# Reading a nanobody interface with Achromobacter recombinase

The target was a recombinase from Achromobacter: MKGAPVSAAQKSFHDQLACRIGCVACRMDGNFNDYVSIHHIDGRTKPDAHWKVLPLCGSHHQDDGLAIAVHPRKTVFETRYGKQLDLLVWCIEQLQLQGQSVPEGALQAAGMLEVA

The starting nanobody, numbered sequentially like the target, was: ELQLVESGGGLVQAGGSLTVSCAASGFDFSKFNFGWSRQAPGKERELVAAILRMGDTYYADTVKGRFTISRDNAKNTLYLQMNSLKPEDTAMYYCAAKKLRLIDGQIVEVAYWGQGTQVTVSG

Predicted structure:
């Protein structure tokens, strides 16, 4: 089953993660690296798939042998850097501290927004 | 149901130290942002310190370097360590649990307050 296409709001959120946060795993290592791609935490087919994302550099995203990459070594990655959804919460908090508005869908997908 | 109970307030001499605590129950502590605010008689309540879900902290300029906020997610407890206390720190100190809610199509920050603990700095 194909997932939904990326919306304009989701693309804007991805761009903010890439340019304002950079690789979240590099940040946890104490470095800034804005050469990133968007990693989907739960794949691309669920309704909130394009909200549940992390900005990761090639070394932390793919297996190039230079860092603990999430794709081949998910458990080791999470032991080192934390649960992926918690990293997303951290990214959103950093955007908010920078004064950026964060879309409702991202807040909801990260478990940061109650609907009631 | 959500409950916040502050403790540890009291009378302390200028230059002294005091730790206030906030015990929380009835909700998932680890998913909330927290803060300490204070209100002196005749003044508006002011934010003193805040700590985010993932651990980042904020301090008002008037307390920076003297106060330290911390949270213990395992004990569901928020702390404020207050050092080098001054008479102008005298106030009722409140903890707040904060969360974003969607209300009528708007994202709003909702704060849940405790009853407060009095800190009085003499001298």

All structures and binding effects described here are computed predictions rather than measurements.

## CDR2 and the target helix

The Leu52Met variant's predicted binding paralleled that of the starting design, the first reference. In the binder's CDR2 loop, both side chains rested against target Glu93 and Leu97, suggesting that a similarly sized hydrophobic residue could do the same job. Leu52 stayed.

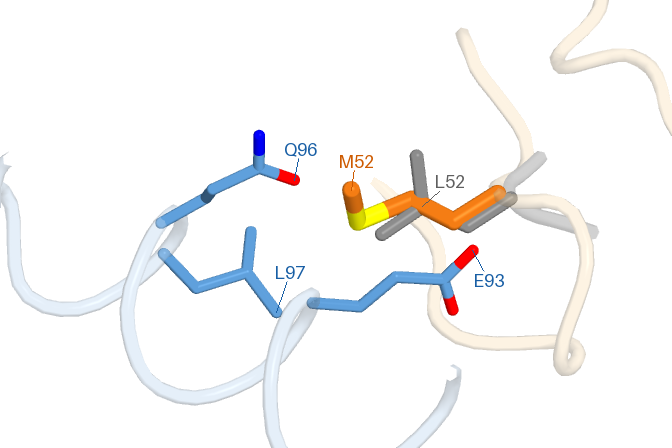
Leu52Met beside target Glu93, Gln96 and Leu97, with the old side chain gray, the new one orange and target residues blue. Throughout, dashed lines are the polar contacts of just the one model drawn; only those that persist from model to model count as bonds in the text.

Arg53Ile brought a large improvement in predicted affinity and became the reference. Isoleucine kept the contact with target Val89 and the backbone hydrogen bond to Glu93, while trading arginine's hydrogen bond to the target's Gly111 backbone for packing against Met112. A compact nonpolar side chain probably suited this valine and methionine surface better than a long, charged one.

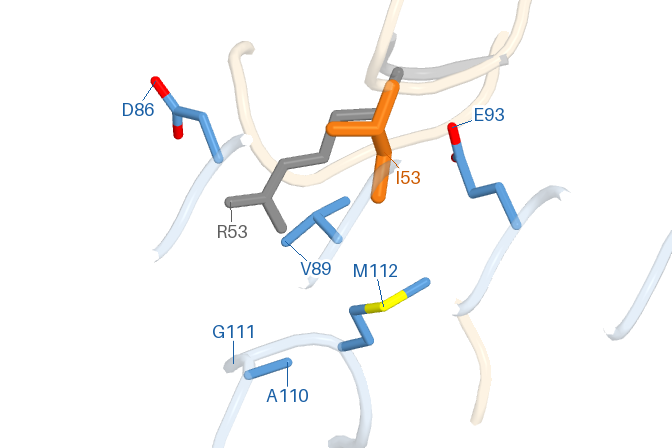
Arg53Ile among target Val89, Glu93, Gly111 and Met112.

## CDR3 and the target's tail

The modelled outcome of Arg101Val was essentially no change, so Arg101 stayed. Valine still touched target Glu114 and reached Ala116, but could not form arginine's salt bridge. Binder Lys99 paired with Glu114 instead, and binder Leu102 gained a backbone hydrogen bond to Ala116, perhaps compensating. Binder Ile53 lost its contact with target Met112.

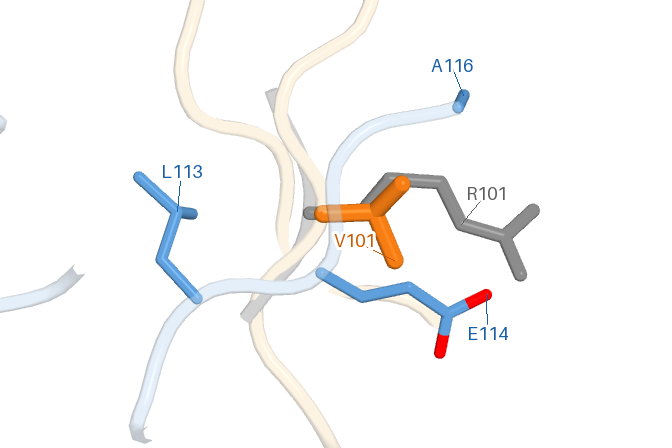
Arg101Val alongside target Leu113, Glu114 and Ala116.

The binder with Tyr58Phe, Lys99Tyr and Leu100Ile was predicted to fall far below the reference. Previously, Tyr58 had touched target Leu97, Lys99 had engaged target Gly111 and Glu114, and Leu100 had lain against target Leu107. The variant could not be placed reliably, and no single edit could be blamed.

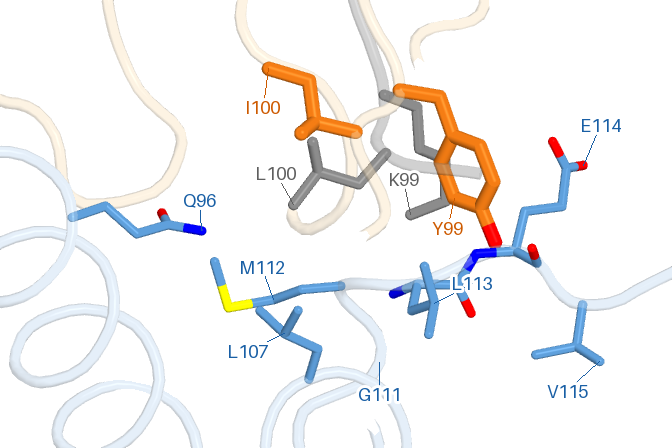
Leu100Ile and Lys99Tyr overlaid on the reference pose, near target Leu107, Gly111 and Glu114.

With Leu102Phe included, the binder was expected to underperform the reference by a wide margin. Leucine had nestled against target Glu104 and Leu113 while its backbone paired with that of Glu114. No dependable pose emerged for the variant; the larger, rigid ring may not have fitted.

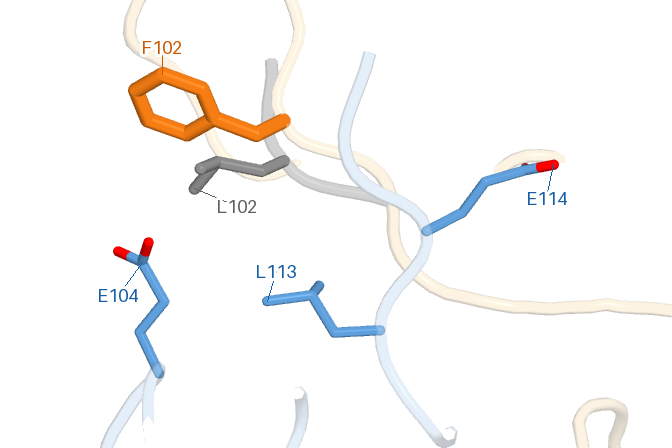
Leu102Phe overlaid on the reference pose, with target Glu104, Leu113 and Glu114.

## Around target Val89, Glu93 and Leu107

The Ile53Asn variant's predicted binding was far weaker than the reference's. Asparagine retained target Val89 and added packing and a hydrogen bond with Glu93, but lost Met112. The extra polar bond apparently could not replace the hydrophobic fit, perhaps because burying an amide means stripping away its water.

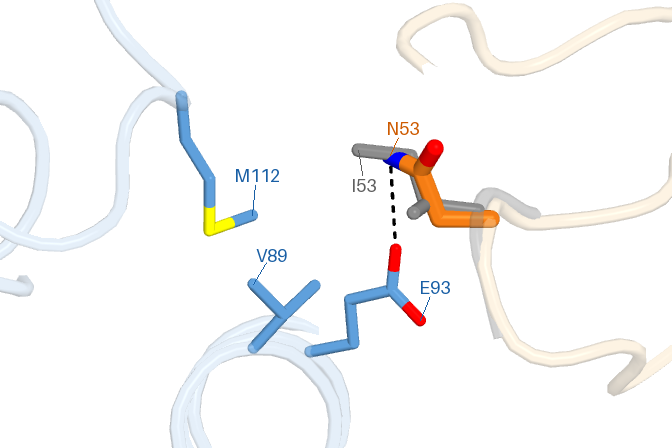
Ile53Asn with target Val89, Glu93 and Met112.

Computed affinity declined with Met54Ile. Methionine had stretched across target Asp86, Val89, Trp90 and Glu93; isoleucine lost the Glu93 packing while keeping the backbone hydrogen bond. Its binder neighbor Ile53 also lost target Met112. New polar contacts elsewhere, including binder Asp56 to target Trp90, did not make up the difference, suggesting that a flexible, unbranched chain fitted this helix better.

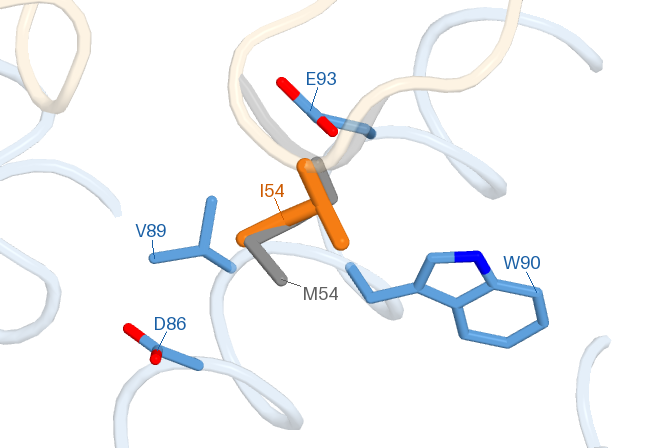
Met54Ile against target Asp86, Val89, Trp90 and Glu93.

The predicted outcome of Ile53Val, Leu100Lys and Tyr112Ala together was a large loss. The edits shortened the side chain facing target Val89 and Met112, introduced a charge where leucine had met target Leu107, and removed a ring that grazed target Glu114. The charge was a plausible culprit, but with combined edits and no trustworthy pose, the cause remained open.

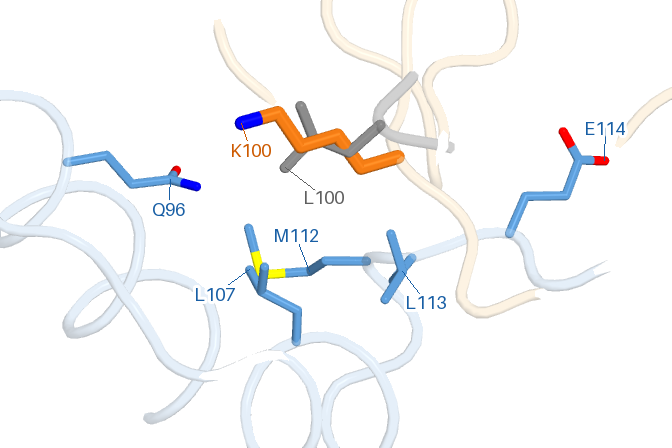
Leu100Lys overlaid on the reference pose, near target Gln96, Leu107 and Leu113.

The binder with Leu52His fell far short of the reference in predicted binding. Its placement on the target was uncertain. A polar ring was probably a poor substitute for leucine against target Leu97 and the hydrocarbon portion of Glu93.

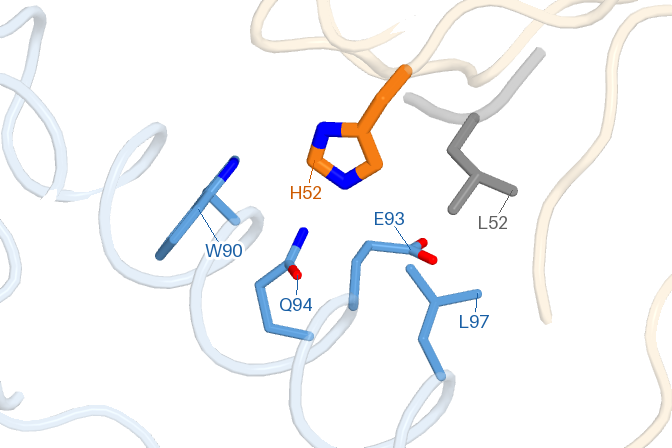
Leu52His near target Trp90, Glu93, Gln94 and Leu97.

Carrying Leu100His, the binder was expected to underperform the reference. Histidine preserved the contact with target Leu107 and the backbone bond to Glu114, and added a hydrogen bond to Gln96. Despite other gains nearby, binder Leu102 lost its backbone pairing with target Glu114, and binder Ile107 lost target Leu113. The ring may have disturbed how the rest of CDR3 sat.

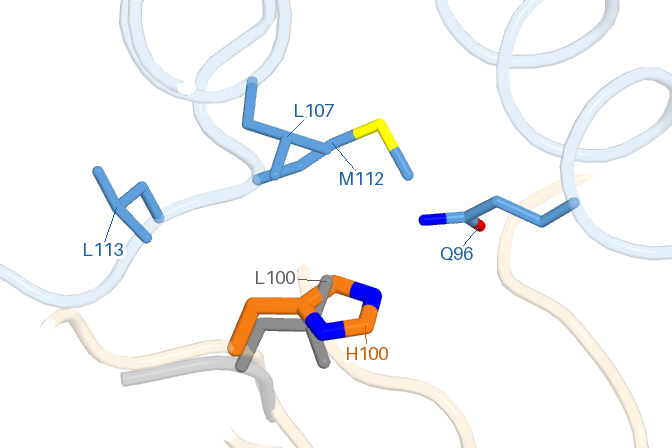
Leu100His among target Gln96, Leu107, Met112 and Leu113.

## CDR1 and its CDR2 neighbors

Asn33Ser improved predicted affinity and was carried into the reference. In CDR1, asparagine had only brushed target Glu93, and serine made no lasting target contact. Elsewhere, binder Ile53 gained packing against Glu93 and binder Tyr112 hydrogen-bonded to target Glu114, although binder Leu102 lost its backbone bond there. The benefit seemed indirect, perhaps from giving CDR2 room to settle.

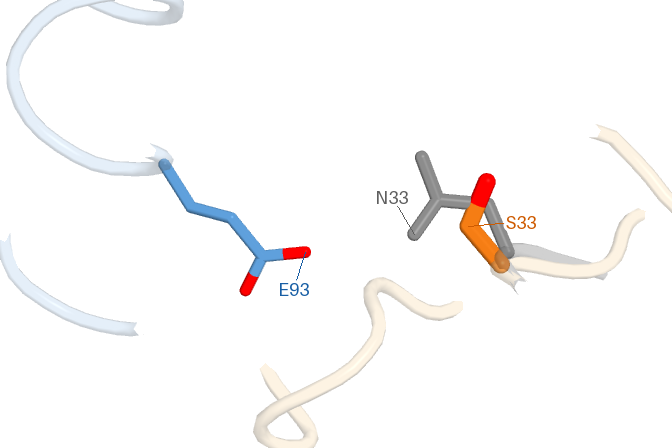
Asn33Ser beside target Glu93.

The modelled result of Lys31Thr, Met54Tyr and Asp56Met was a large loss of binding. Position 31 still skimmed target Gly111, but CDR2 had moved along the target. Tyr54 met target Lys83, Leu85 and Asp86, leaving Val89 and Trp90, while Met56 gave up aspartate's hydrogen bond to target Gln94 for contacts including Met28 and Leu87. Binder Leu52 lost target Glu93 and Leu97, and binder Ile53 lost target Val89. This rearrangement likely caused the decline, though no edit was isolated.

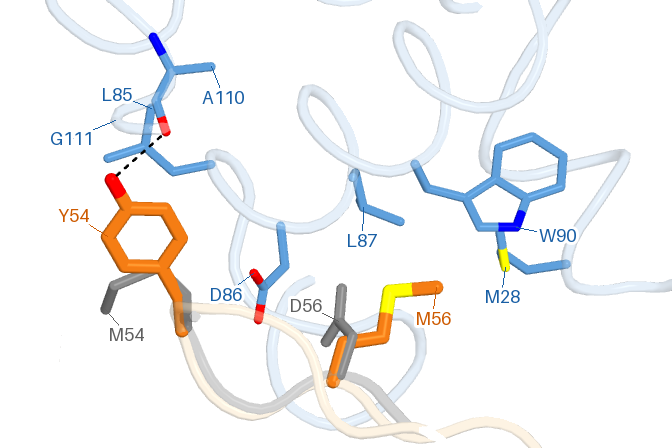
Met54Tyr and Asp56Met near target Met28, Leu85, Asp86 and Trp90, with the old binder overlaid on the new pose.

The binder with Leu52Tyr was predicted to underperform the reference. Tyrosine kept target Leu97 but lost Glu93. At target Glu114, the bond from binder Leu102 returned and that from binder Tyr112 disappeared. As with histidine, a ring seemed less suitable at position 52 than an aliphatic chain.

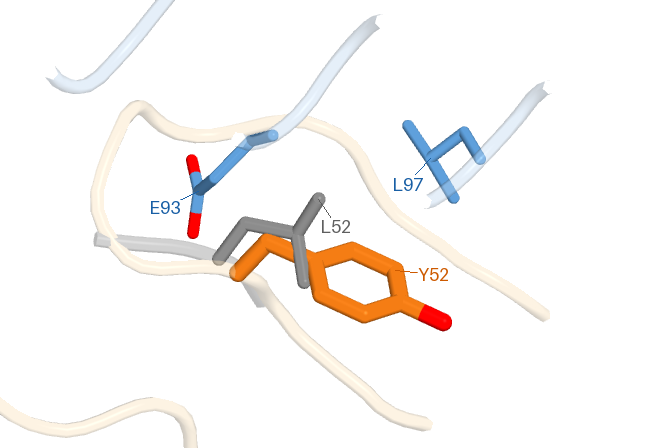
Leu52Tyr beside target Glu93 and Leu97.

## Around target Leu97 and Glu114

With Ser33Ala, Tyr58Lys and Arg101Val included, the binder was expected to outbind the reference, and all three were carried forward. Ala33, like serine, had no persistent target contact. Lys58 reached target Leu97, which tyrosine had no longer touched consistently, and binder Asp56 joined it there. Val101 exchanged the salt bridge to target Glu114 for packing, while binder Leu102 regained its Glu114 backbone bond and touched target Val115. Hydrogen bonds from binder Lys99 and Tyr112 were lost. Arg101Val alone had been neutral in an earlier background, so credit belonged to the combination.

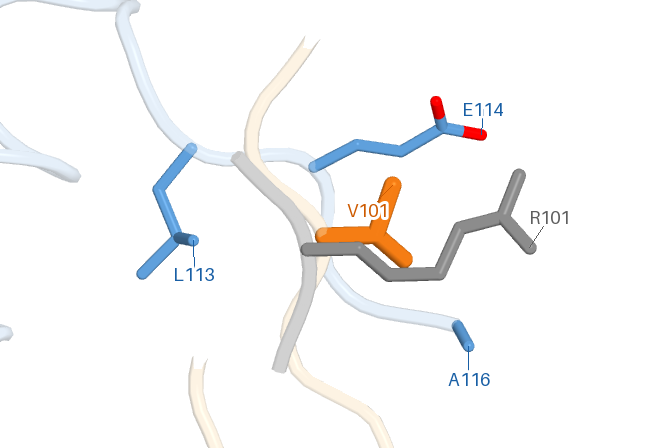
Arg101Val with target Leu113, Glu114 and Ala116.

The Tyr112Leu variant's predicted binding roughly matched the new reference, which stayed unchanged. The binder's tyrosine had made only a glancing contact with target Glu114, and leucine made no consistent one, so there was apparently little to lose.

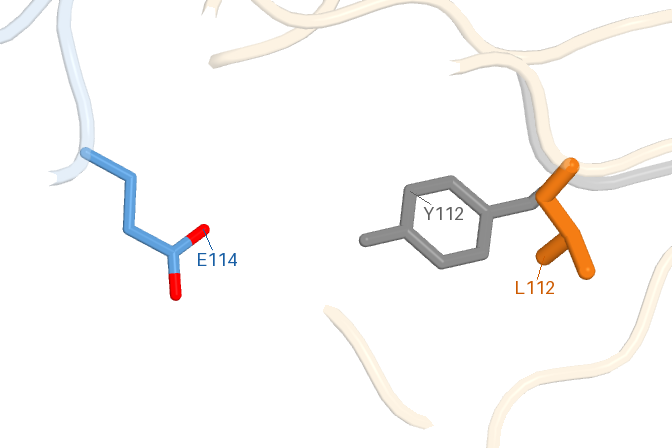
Binder Tyr112Leu near target Glu114.

Leu52Gly lowered computed affinity. Without a side chain, position 52 lost target Leu97 and scarcely reached Glu93, and binder Lys58 also came away from Leu97. Leucine's bulk probably supported the packing of this whole patch.

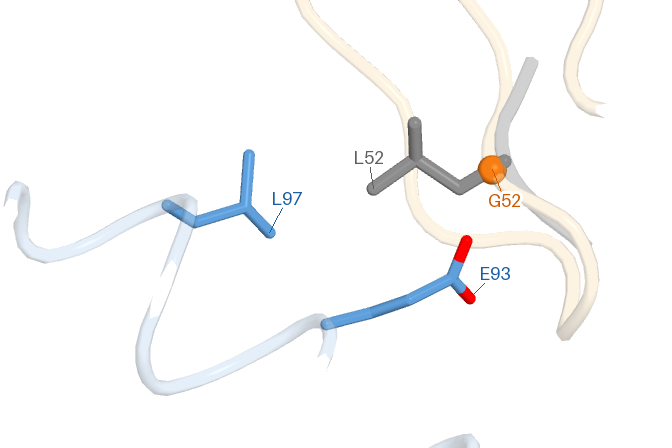
Leu52Gly with target Glu93 and Leu97.

The predicted outcome of Ile103Trp, in CDR3, was a loss. Both residues merely grazed target Ala116, so the local contacts did not explain it. Farther away, binder Asp56 and Lys58 lost target Leu97 and binder Lys99 lost target Glu114, hinting at an indirect effect.

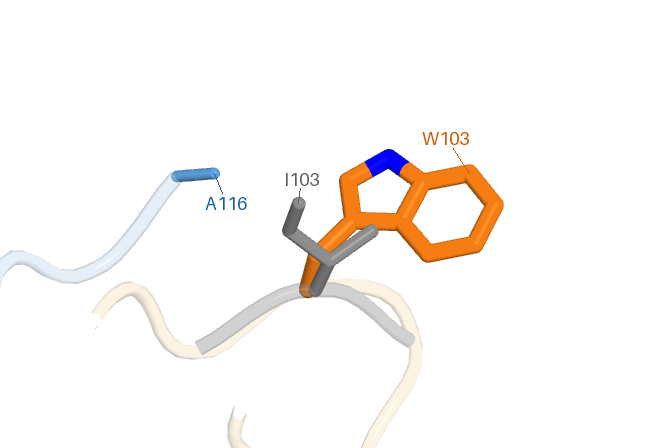
Ile103Trp beside target Ala116.

The binder with Phe34His, Lys58Gln and Lys98Ile was modelled as far weaker than the reference. Gln58 still touched target Leu97, and positions 34 and 98 had no stable target contact before or after. Yet the pose shifted: binder Leu100 lost its backbone bond to target Glu114, Val101 its packing there, and Leu102 its contact with target Glu104. Altered support for the loops was one possible cause, but the edits were not separated.

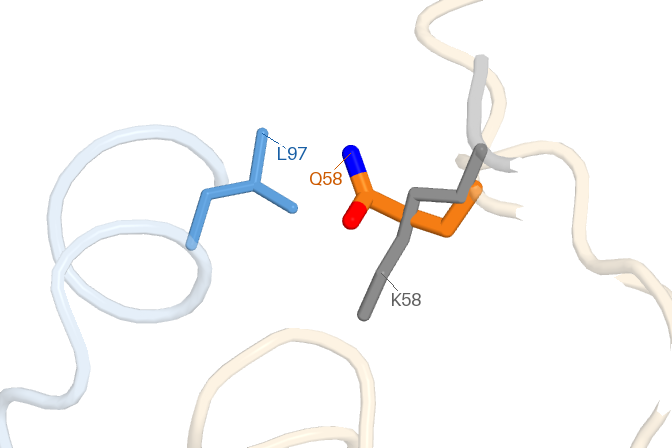
Lys58Gln beside target Leu97.

## The interface as a whole

The best design overall differed from the start by Asn33Ala, Arg53Ile, Tyr58Lys and Arg101Val. Its predicted binding was far better than the start's, with moderate confidence in the modelled interface.

Its sequence was: ELQLVESGGGLVQAGGSLTVSCAASGFDFSKFAFGWSRQAPGKERELVAAILIMGDTKYADTVKGRFTISRDNAKNTLYLQMNSLKPEDTAMYYCAAKKLVLIDGQIVEVAYWGQGTQVTVSG

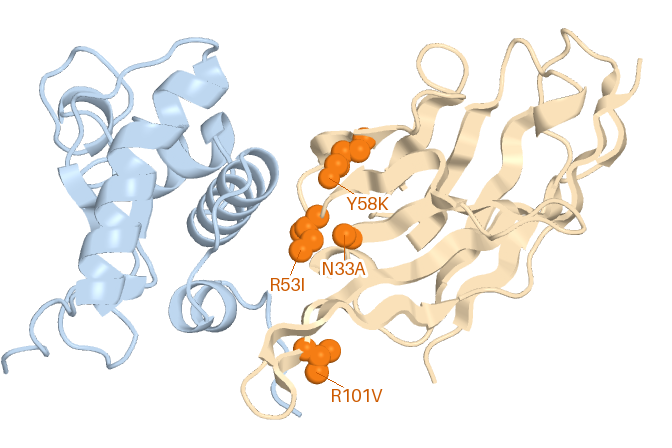
The final complex, with the target pale blue, the binder pale orange and side chains that differ from the start as orange spheres.

On the target helix, the predictions favored hydrophobic CDR2 side chains without rings: leucine or methionine at 52 against target Glu93 and Leu97, isoleucine at 53 against target Val89 and Met112, and methionine at 54 across target Val89 and Trp90. Binder Asp56 supplied a hydrogen bond to target Gln94, Lys58 added packing, and a small residue was preferred at 33.

Along the target's tail, they favored leucines at binder positions 100 and 102, covering target Leu107 and Leu113 while their backbones paired with Glu114. A salt bridge from position 101 was dispensable. The changes to avoid were rings or glycine at 52, a polar residue at 53, branching close to the backbone at 54, and the rings tried at 100, 102 and 103. Extra hydrogen bonds did not improve predicted binding when they came at the expense of hydrophobic packing.